Side-chain changes in a minibinder against AdhR

The target was AdhR, an HTH-type transcriptional regulator from Bacillota: MFSMNETCKLTNMTYETLKYYCNEGLIHNVKRDKNNYRIFDDKDISWIKSLSCLKQCGMGISEMKQYVQLCMEGDTSIPKRQAILDHKKILLVAKLKEIEESLQFIETKQQFYKDVITGKVTTKGSND

The starting design was an 87-residue minibinder: SGKEIIRAAIDKAIKAAKEAGVSPDAVKLLTKEAEEVGKLPGPTPADVNRALEKIAEVVKDPKELQKIADALDILRRAVNEVNLKNN

This is the structural model for those sequences.
Amino acid sequence: MFSMNETCKLTNMTYETLKYYCNEGLIHNVKRDKNNYRIFDDKDISWIKSLSCLKQCGMGISEMKQYVQLCMEGDTSIPKRQAILDHKKILLVAKLKEIEESLQFIETKQQFYKDVITGKVTTKGSND
Amino acid sequence: SGKEIIRAAIDKAIKAAKEAGVSPDAVKLLTKEAEEVGKLPGPTPADVNRALEKIAEVVKDPKELQKIADALDILRRAVNEVNLKNN
């Protein structure tokens, strides 16, 4: 069993973010010790790490609550869960393509400056 | 010209979306957002992705959104090509 602080360390979360997840109901059946402090088991740690992955994929809190609610409804909700993830994946793939094109832009600039240095091209008459 | 290349890519993207069976309402939204990108001075691939994000707020069916994203890839590549030539 892990404390709030131990769970934050294991999941790379701030105390305030973990507290917020608990208060918003994103973590089900959180137990409390004899002193009424929250305690977490290994399944809770795995679940919290999954929530962090969803957040890193660009889910807002509202989307995460919707996804968690569907998970609580059992296997009949799997098609709806797939649709949410498929929809998010489309946006992530578009972002990946943007990053790839930004790298291509940088490479083109690097080659241009190499060519200027070696005398293959000139910047005379350019604002560069 | 870069404006002509981008205009042609907008038209091609709209045509591709229609041919893929994107609904008329979603085609109207795609048209609006793609034309807003074309009006920008020096549009970038990031501007095209912002257009996709706006469309994704309305189009929730991932199969339809994928068709729209594929159509917008036409515009994104054209915008990137223009940027590479201008620099």

The site ran along a helical stretch of the target, from Ala83 to Lys109. Target His87, Ile90 and Leu91 formed a largely nonpolar patch near one end, Lys97, Glu98 and Glu101 a charged middle, and Gln104 and Phe105 the other end. The binder faced it with helices 3 and 4. All structures and effects on binding described here were computational predictions, and none was measured. Each variant was made from the best design so far, called the current lead, and compared with it.

The first variant was P45Q+K60R+N87F. Binder Pro45 had rested against target Glu101, Lys60 had grazed target His87, and binder Asn87 had contacted target Phe105. Together the mutations sharply lowered predicted affinity. The variant could not be placed reliably on the target, so no single mutation could be blamed.

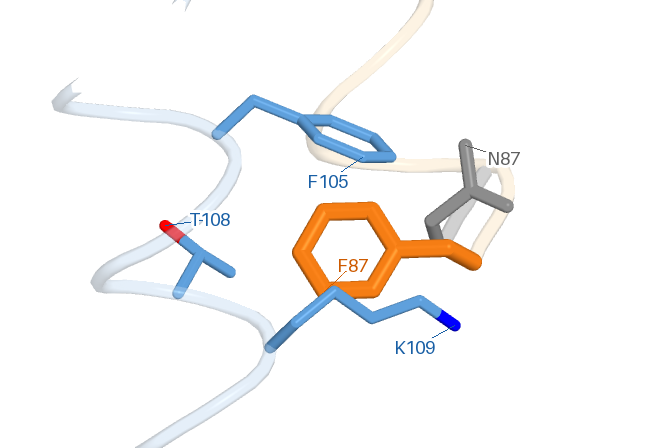
N87F near target Phe105, Thr108 and Lys109, with the variant laid onto the earlier design's pose and, as in all close-ups, the old side chain gray, the new one orange and target residues blue. The close-ups each come from a single predicted structure, whose polar contacts are dashed; the discussion ignores those that don't recur across predictions.

N80H changed a helix 4 asparagine that touched target Glu101 and hydrogen-bonded to Gln104. It was predicted to strengthen binding. Histidine kept both interactions and also lay against Gln104, probably because its flat ring offered more surface while remaining able to hydrogen-bond. This variant became the current lead.

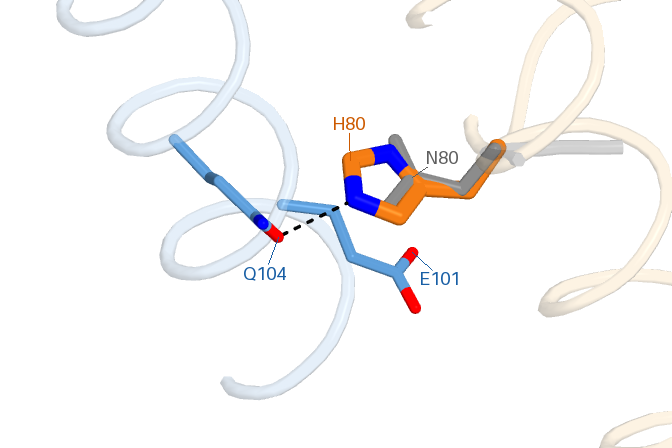
N80H with target Glu101 and Gln104.

V59A+L65V+N87S shortened three binder side chains. The Val59 backbone had hydrogen-bonded to target His87, Leu65 had nestled against target His87 and Ile90, and the binder Asn87 backbone had bonded to target Lys109. With these installed, the binder was expected to be far inferior. Both hydrogen bonds disappeared, and Val65 reached only Ile90. Binder Ala56 also lost target Leu91, and Leu84 lost target Gln104, suggesting that the fit had loosened at both ends.

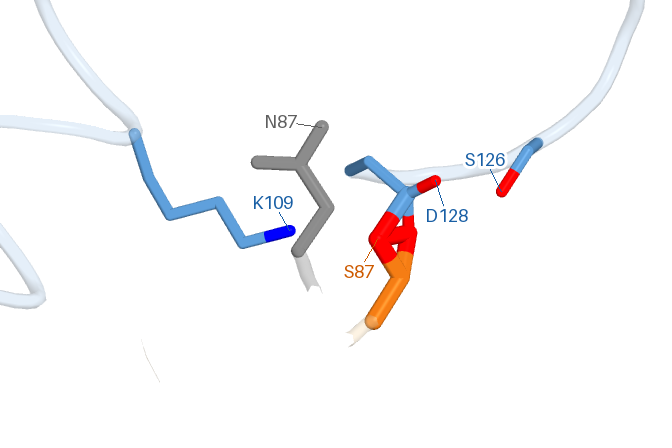
N87S near target Lys109, Ser126 and Asp128, with the old binder laid onto the new pose.

R76N replaced an arginine that formed a salt bridge with target Glu101 and lay against Lys97, despite their like charges. Binding was expected to be weaker than the current lead's. Asn76 made only a hydrogen bond to Glu101. The long side chain and its salt bridge were apparently worth more than relief from any repulsion.

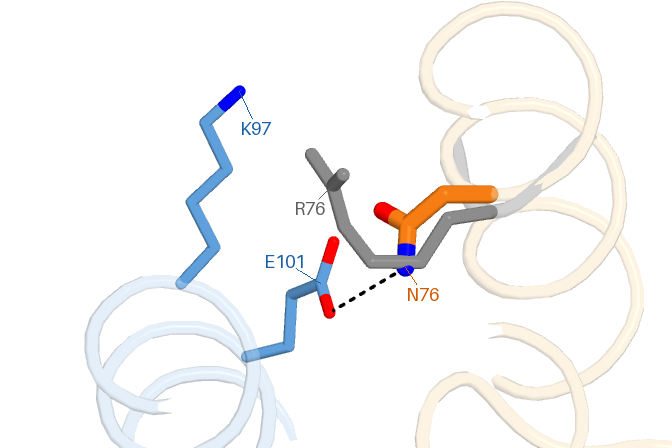
R76N with target Lys97 and Glu101.

L65Q put a polar amide where leucine had met target His87 and Ile90. The variant was predicted to bind much less avidly. It had no dependable modelled position on the target, plausibly because an amide is costly to bury against a nonpolar patch.

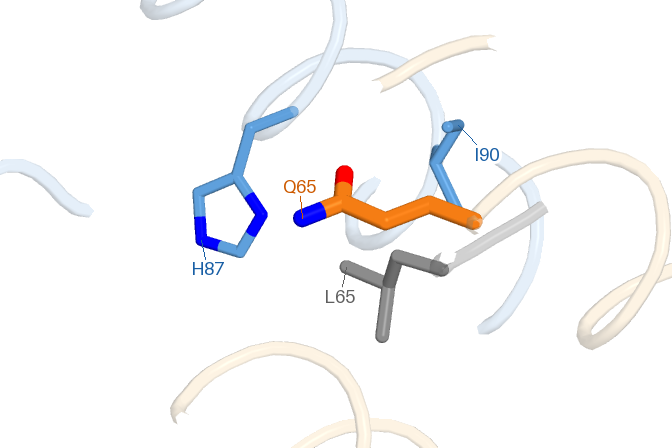
L65Q with target His87 and Ile90.

D73Q changed the aspartate that formed a salt bridge with target Lys97. Predicted recognition of the target was far poorer. Gln73 still touched Lys97 and hydrogen-bonded to it, so the missing ingredient was probably the negative charge, which may also have offset nearby binder Arg76.

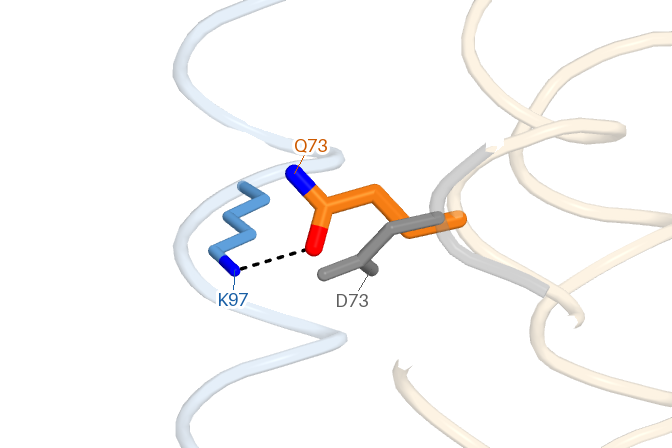
D73Q with target Lys97.

N87Q lengthened the binder's last residue, whose backbone hydrogen-bonded to target Lys109. It left predicted affinity about unchanged, and the current lead stayed. Glutamine kept that bond, as was reasonable for an interaction made through the main chain.

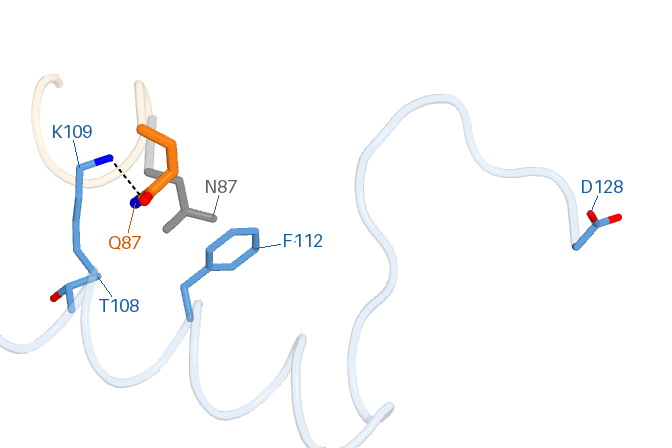
N87Q near target Thr108, Lys109, Phe112 and Asp128.

The next variant was A56R+K60E+L65V. Binder Ala56 had contacted target Leu91 and made a backbone hydrogen bond to target His87, Lys60 had skimmed that histidine, and Leu65 had met both it and Ile90. The combination was predicted to weaken binding greatly, and no trustworthy complex emerged. Crowding by arginine or a gap left by valine could have contributed, but neither was tested alone.

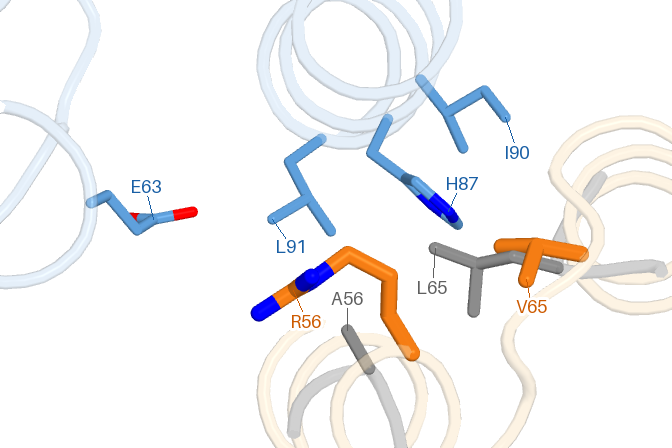
A56R and L65V near target Glu63, His87, Ile90 and Leu91.

H80V replaced the histidine that lay against target Glu101 and Gln104 and hydrogen-bonded to the latter. With valine installed, the binder was expected to be inferior. Val80 touched only Glu101, and binder Arg76 no longer had its charge close to target Lys97. Since asparagine and histidine had both bonded to Gln104, valine probably lacked the necessary reach and polarity.

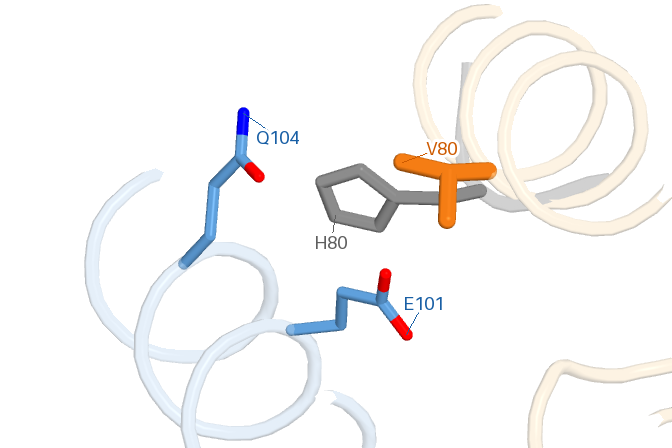
H80V with target Glu101 and Gln104.

In A46S+R50K+L84A, the original binder Ala46 had only brushed target Glu98, Arg50 had no lasting target contact, and Leu84 had leaned on target Gln104. Binding was expected to be much weaker than the current lead's. Positions 46 and 50 gained no contacts, Ala84 merely grazed target Phe105, and binder His80 lost its hydrogen bond to Gln104. Trimming the leucine was a plausible cause, though it was not isolated.

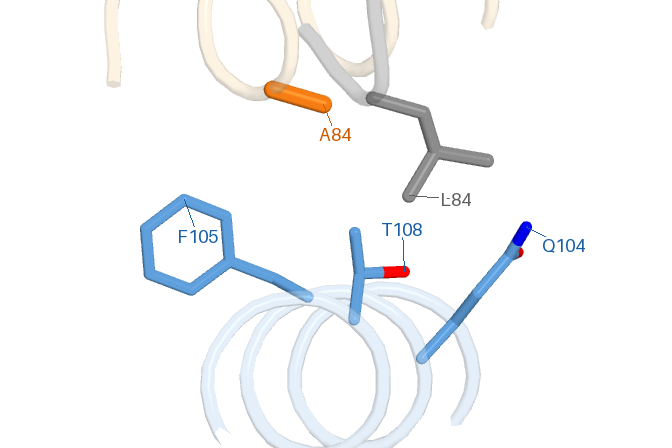
L84A with target Gln104, Phe105 and Thr108.

Q66K+N83R+L84A altered three helix 4 residues, which had touched target Ile90, Phe105 and Gln104, respectively. The variant was predicted to bind far less avidly, and its placement on the target was uncertain. It shared L84A with the previous variant, but two added positive charges beside nonpolar target residues offered another explanation.

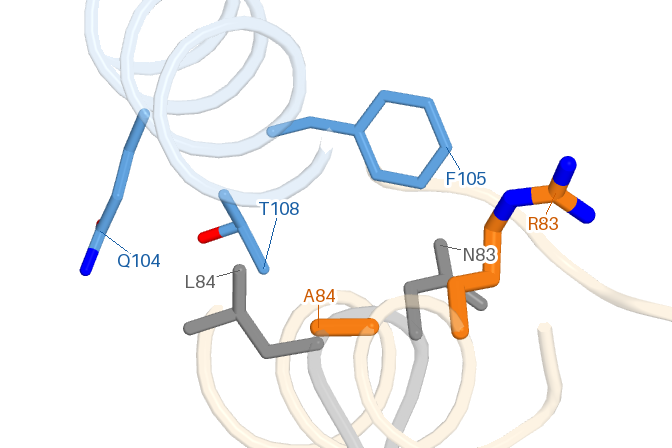
L84A and N83R with target Gln104, Phe105 and Thr108.

L65F enlarged the leucine that sat against target His87 and Ile90. Predicted recognition of the target was better. Phenylalanine kept both contacts and reached Leu91 as well. The ring probably covered this patch more fully, consistent with the poor showing of polar glutamine and of the variants carrying the smaller valine. L65F joined N80H in the current lead.

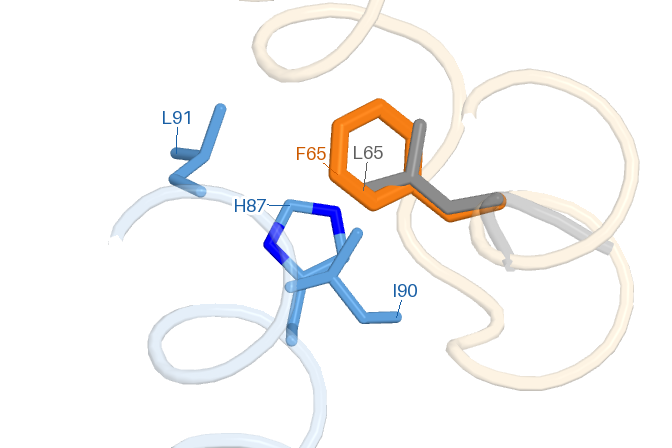
L65F with target His87, Ile90 and Leu91.

A46G removed a helix 3 methyl group from a residue that had just skimmed target Glu98. Predicted affinity stayed about the same, and the current lead was retained. Glycine made the same marginal contact, suggesting that the methyl contributed little.

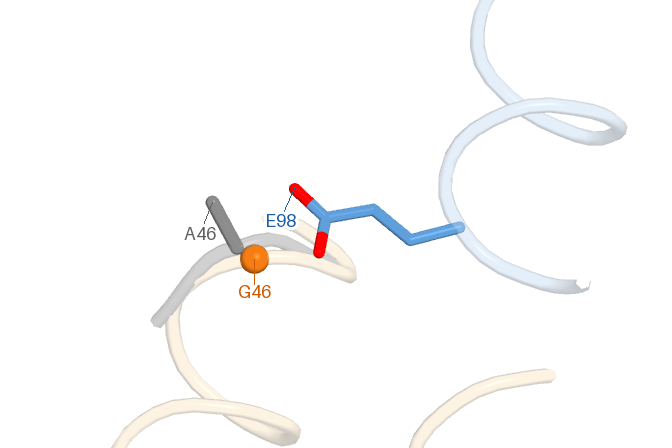
A46G with target Glu98.

D70N neutralized a helix 4 aspartate with no stable target contact. It was predicted to leave binding essentially unchanged and was not kept. Asn70 found no partner either. Unlike the charge on binder Asp73, this one apparently had little role at the interface.

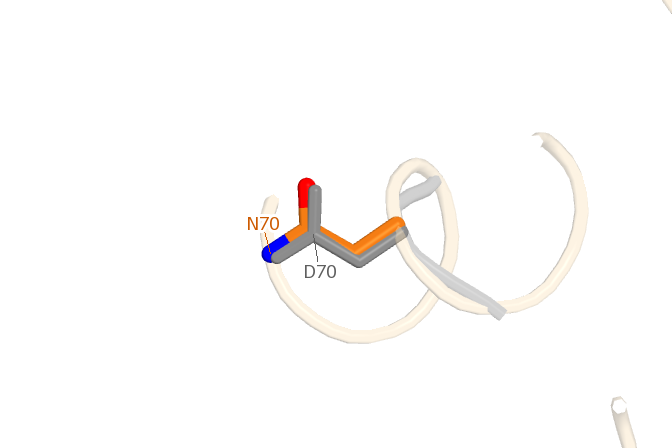
D70N, with no target residue close enough to draw.

E4A removed a charge from helix 1, at a position without a persistent target contact. With it installed, the binder was expected to be roughly equivalent, and the current lead stood. Ala4 likewise stayed clear of the target, which probably explained the indifference.

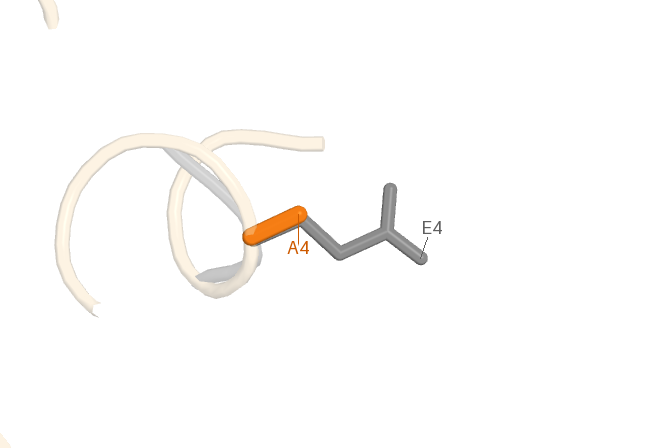
E4A, with no target residue within drawing range.

P41A+A46G+N86S changed two binder loop residues, Pro41 and Asn86, that had no regular target contact, along with the alanine that grazed target Glu98. Binding was expected to be stronger than the current lead's. No new contacts appeared to explain this. A46G alone had been neutral, so the gain could have come from either loop mutation or from the combination. All three were carried forward.

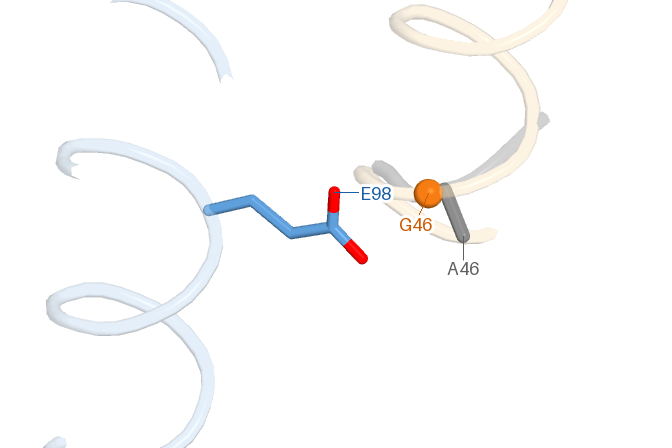
A46G with target Glu98.

S86L enlarged the new loop serine, which had no lasting partner on the target. The variant was predicted to bind about as well as the current lead. The Leu86 backbone hydrogen-bonded to target Lys109, but this bond near the binder's end seemed to add little, and serine was retained.

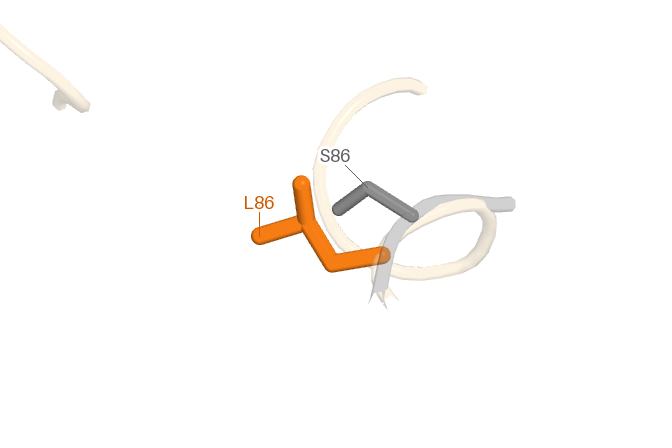
S86L, with no target residue near enough to show.

P45L replaced the helix 3 proline that rested against target Glu101. Predicted recognition was poorer. Leucine touched both Glu98 and Glu101, while the backbones of binder Gly46 and Ala56 gained hydrogen bonds to target Glu98 and His87, respectively. These extra contacts did not explain the loss. Possibly proline's rigidity helped, or a larger greasy side chain suited the two carboxylates badly.

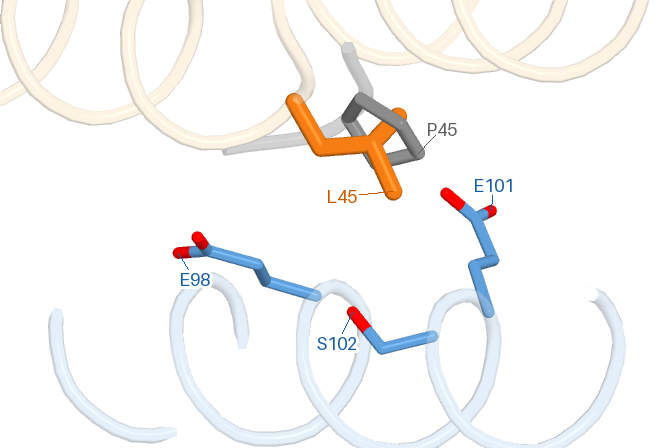
P45L with target Glu98, Glu101 and Ser102.

P62R+F65L+D73A changed three helix 4 residues. Pro62 had fitted against target Ala83, Asp86 and His87, Phe65 had covered target His87, Ile90 and Leu91, and Asp73 had paired with target Lys97. The combination sharply lowered predicted affinity. Arg62 formed a salt bridge with Asp86 but lost the proline's other partners, Leu65 no longer reached Leu91, and Ala73 lost Lys97. Binder Glu53 gained a contact with Leu91, and binder Arg76's charge was no longer close to Lys97. Earlier single mutations had favored both Phe65 and Asp73, so the arginine's own effect remained unknown.

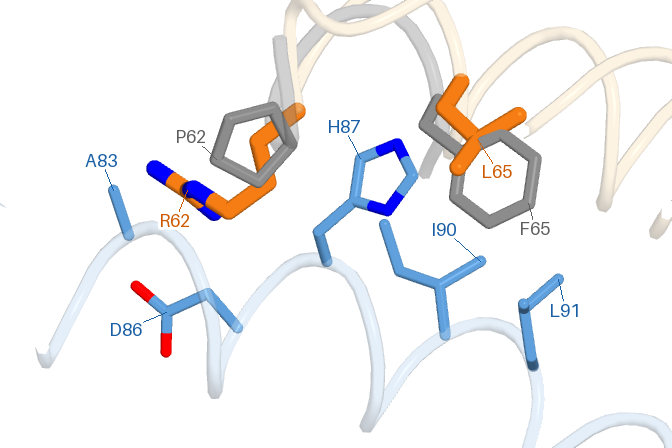
P62R and F65L with target Ala83, Asp86, His87, Ile90 and Leu91.

The best design overall carried P41A+A46G+L65F+N80H+N86S. It had a confidently modelled interface and was predicted to bind far better than the starting design.

Its sequence was: SGKEIIRAAIDKAIKAAKEAGVSPDAVKLLTKEAEEVGKLAGPTPGDVNRALEKIAEVVKDPKEFQKIADALDILRRAVHEVNLKSN

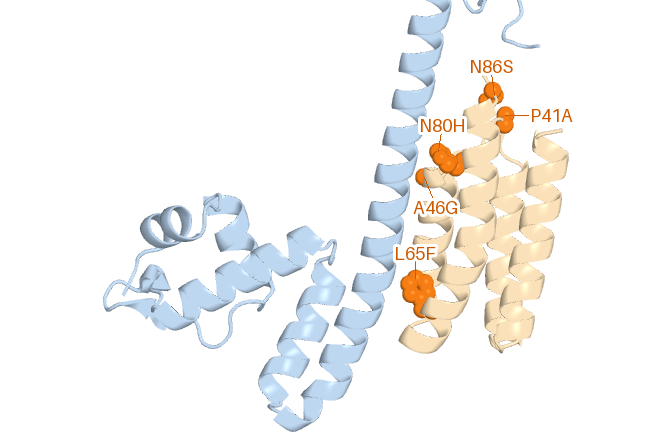
The final complex, with the target pale blue, the binder pale orange and side chains that differ from the start shown as orange spheres.

The predictions favored a large nonpolar side chain at binder position 65, with phenylalanine the best tried against target His87, Ile90 and Leu91. Binder Leu52, Ala56, Val59, Pro62 and Gln66 surrounded that patch, and Asn49 engaged target Ala94 and Glu98, although none of these was varied alone. Across the charged middle, the predictions favored complementary charges, with binder Asp73 facing target Lys97 and binder Arg76 facing target Glu101. They also preferred proline to leucine at binder position 45. At the far end, they favored histidine at binder position 80, able both to cover target Gln104 and to hydrogen-bond to it, and more tentatively Leu84 against target Gln104 and Phe105.

The changes to avoid, by these predictions, were a polar or smaller residue at binder position 65, neutral replacements at 73 or 76, and a short nonpolar side chain at 80. Binder positions 4, 46, 70, 86 and 87 tolerated the single mutations tried, and an added contact did not by itself mean stronger predicted binding.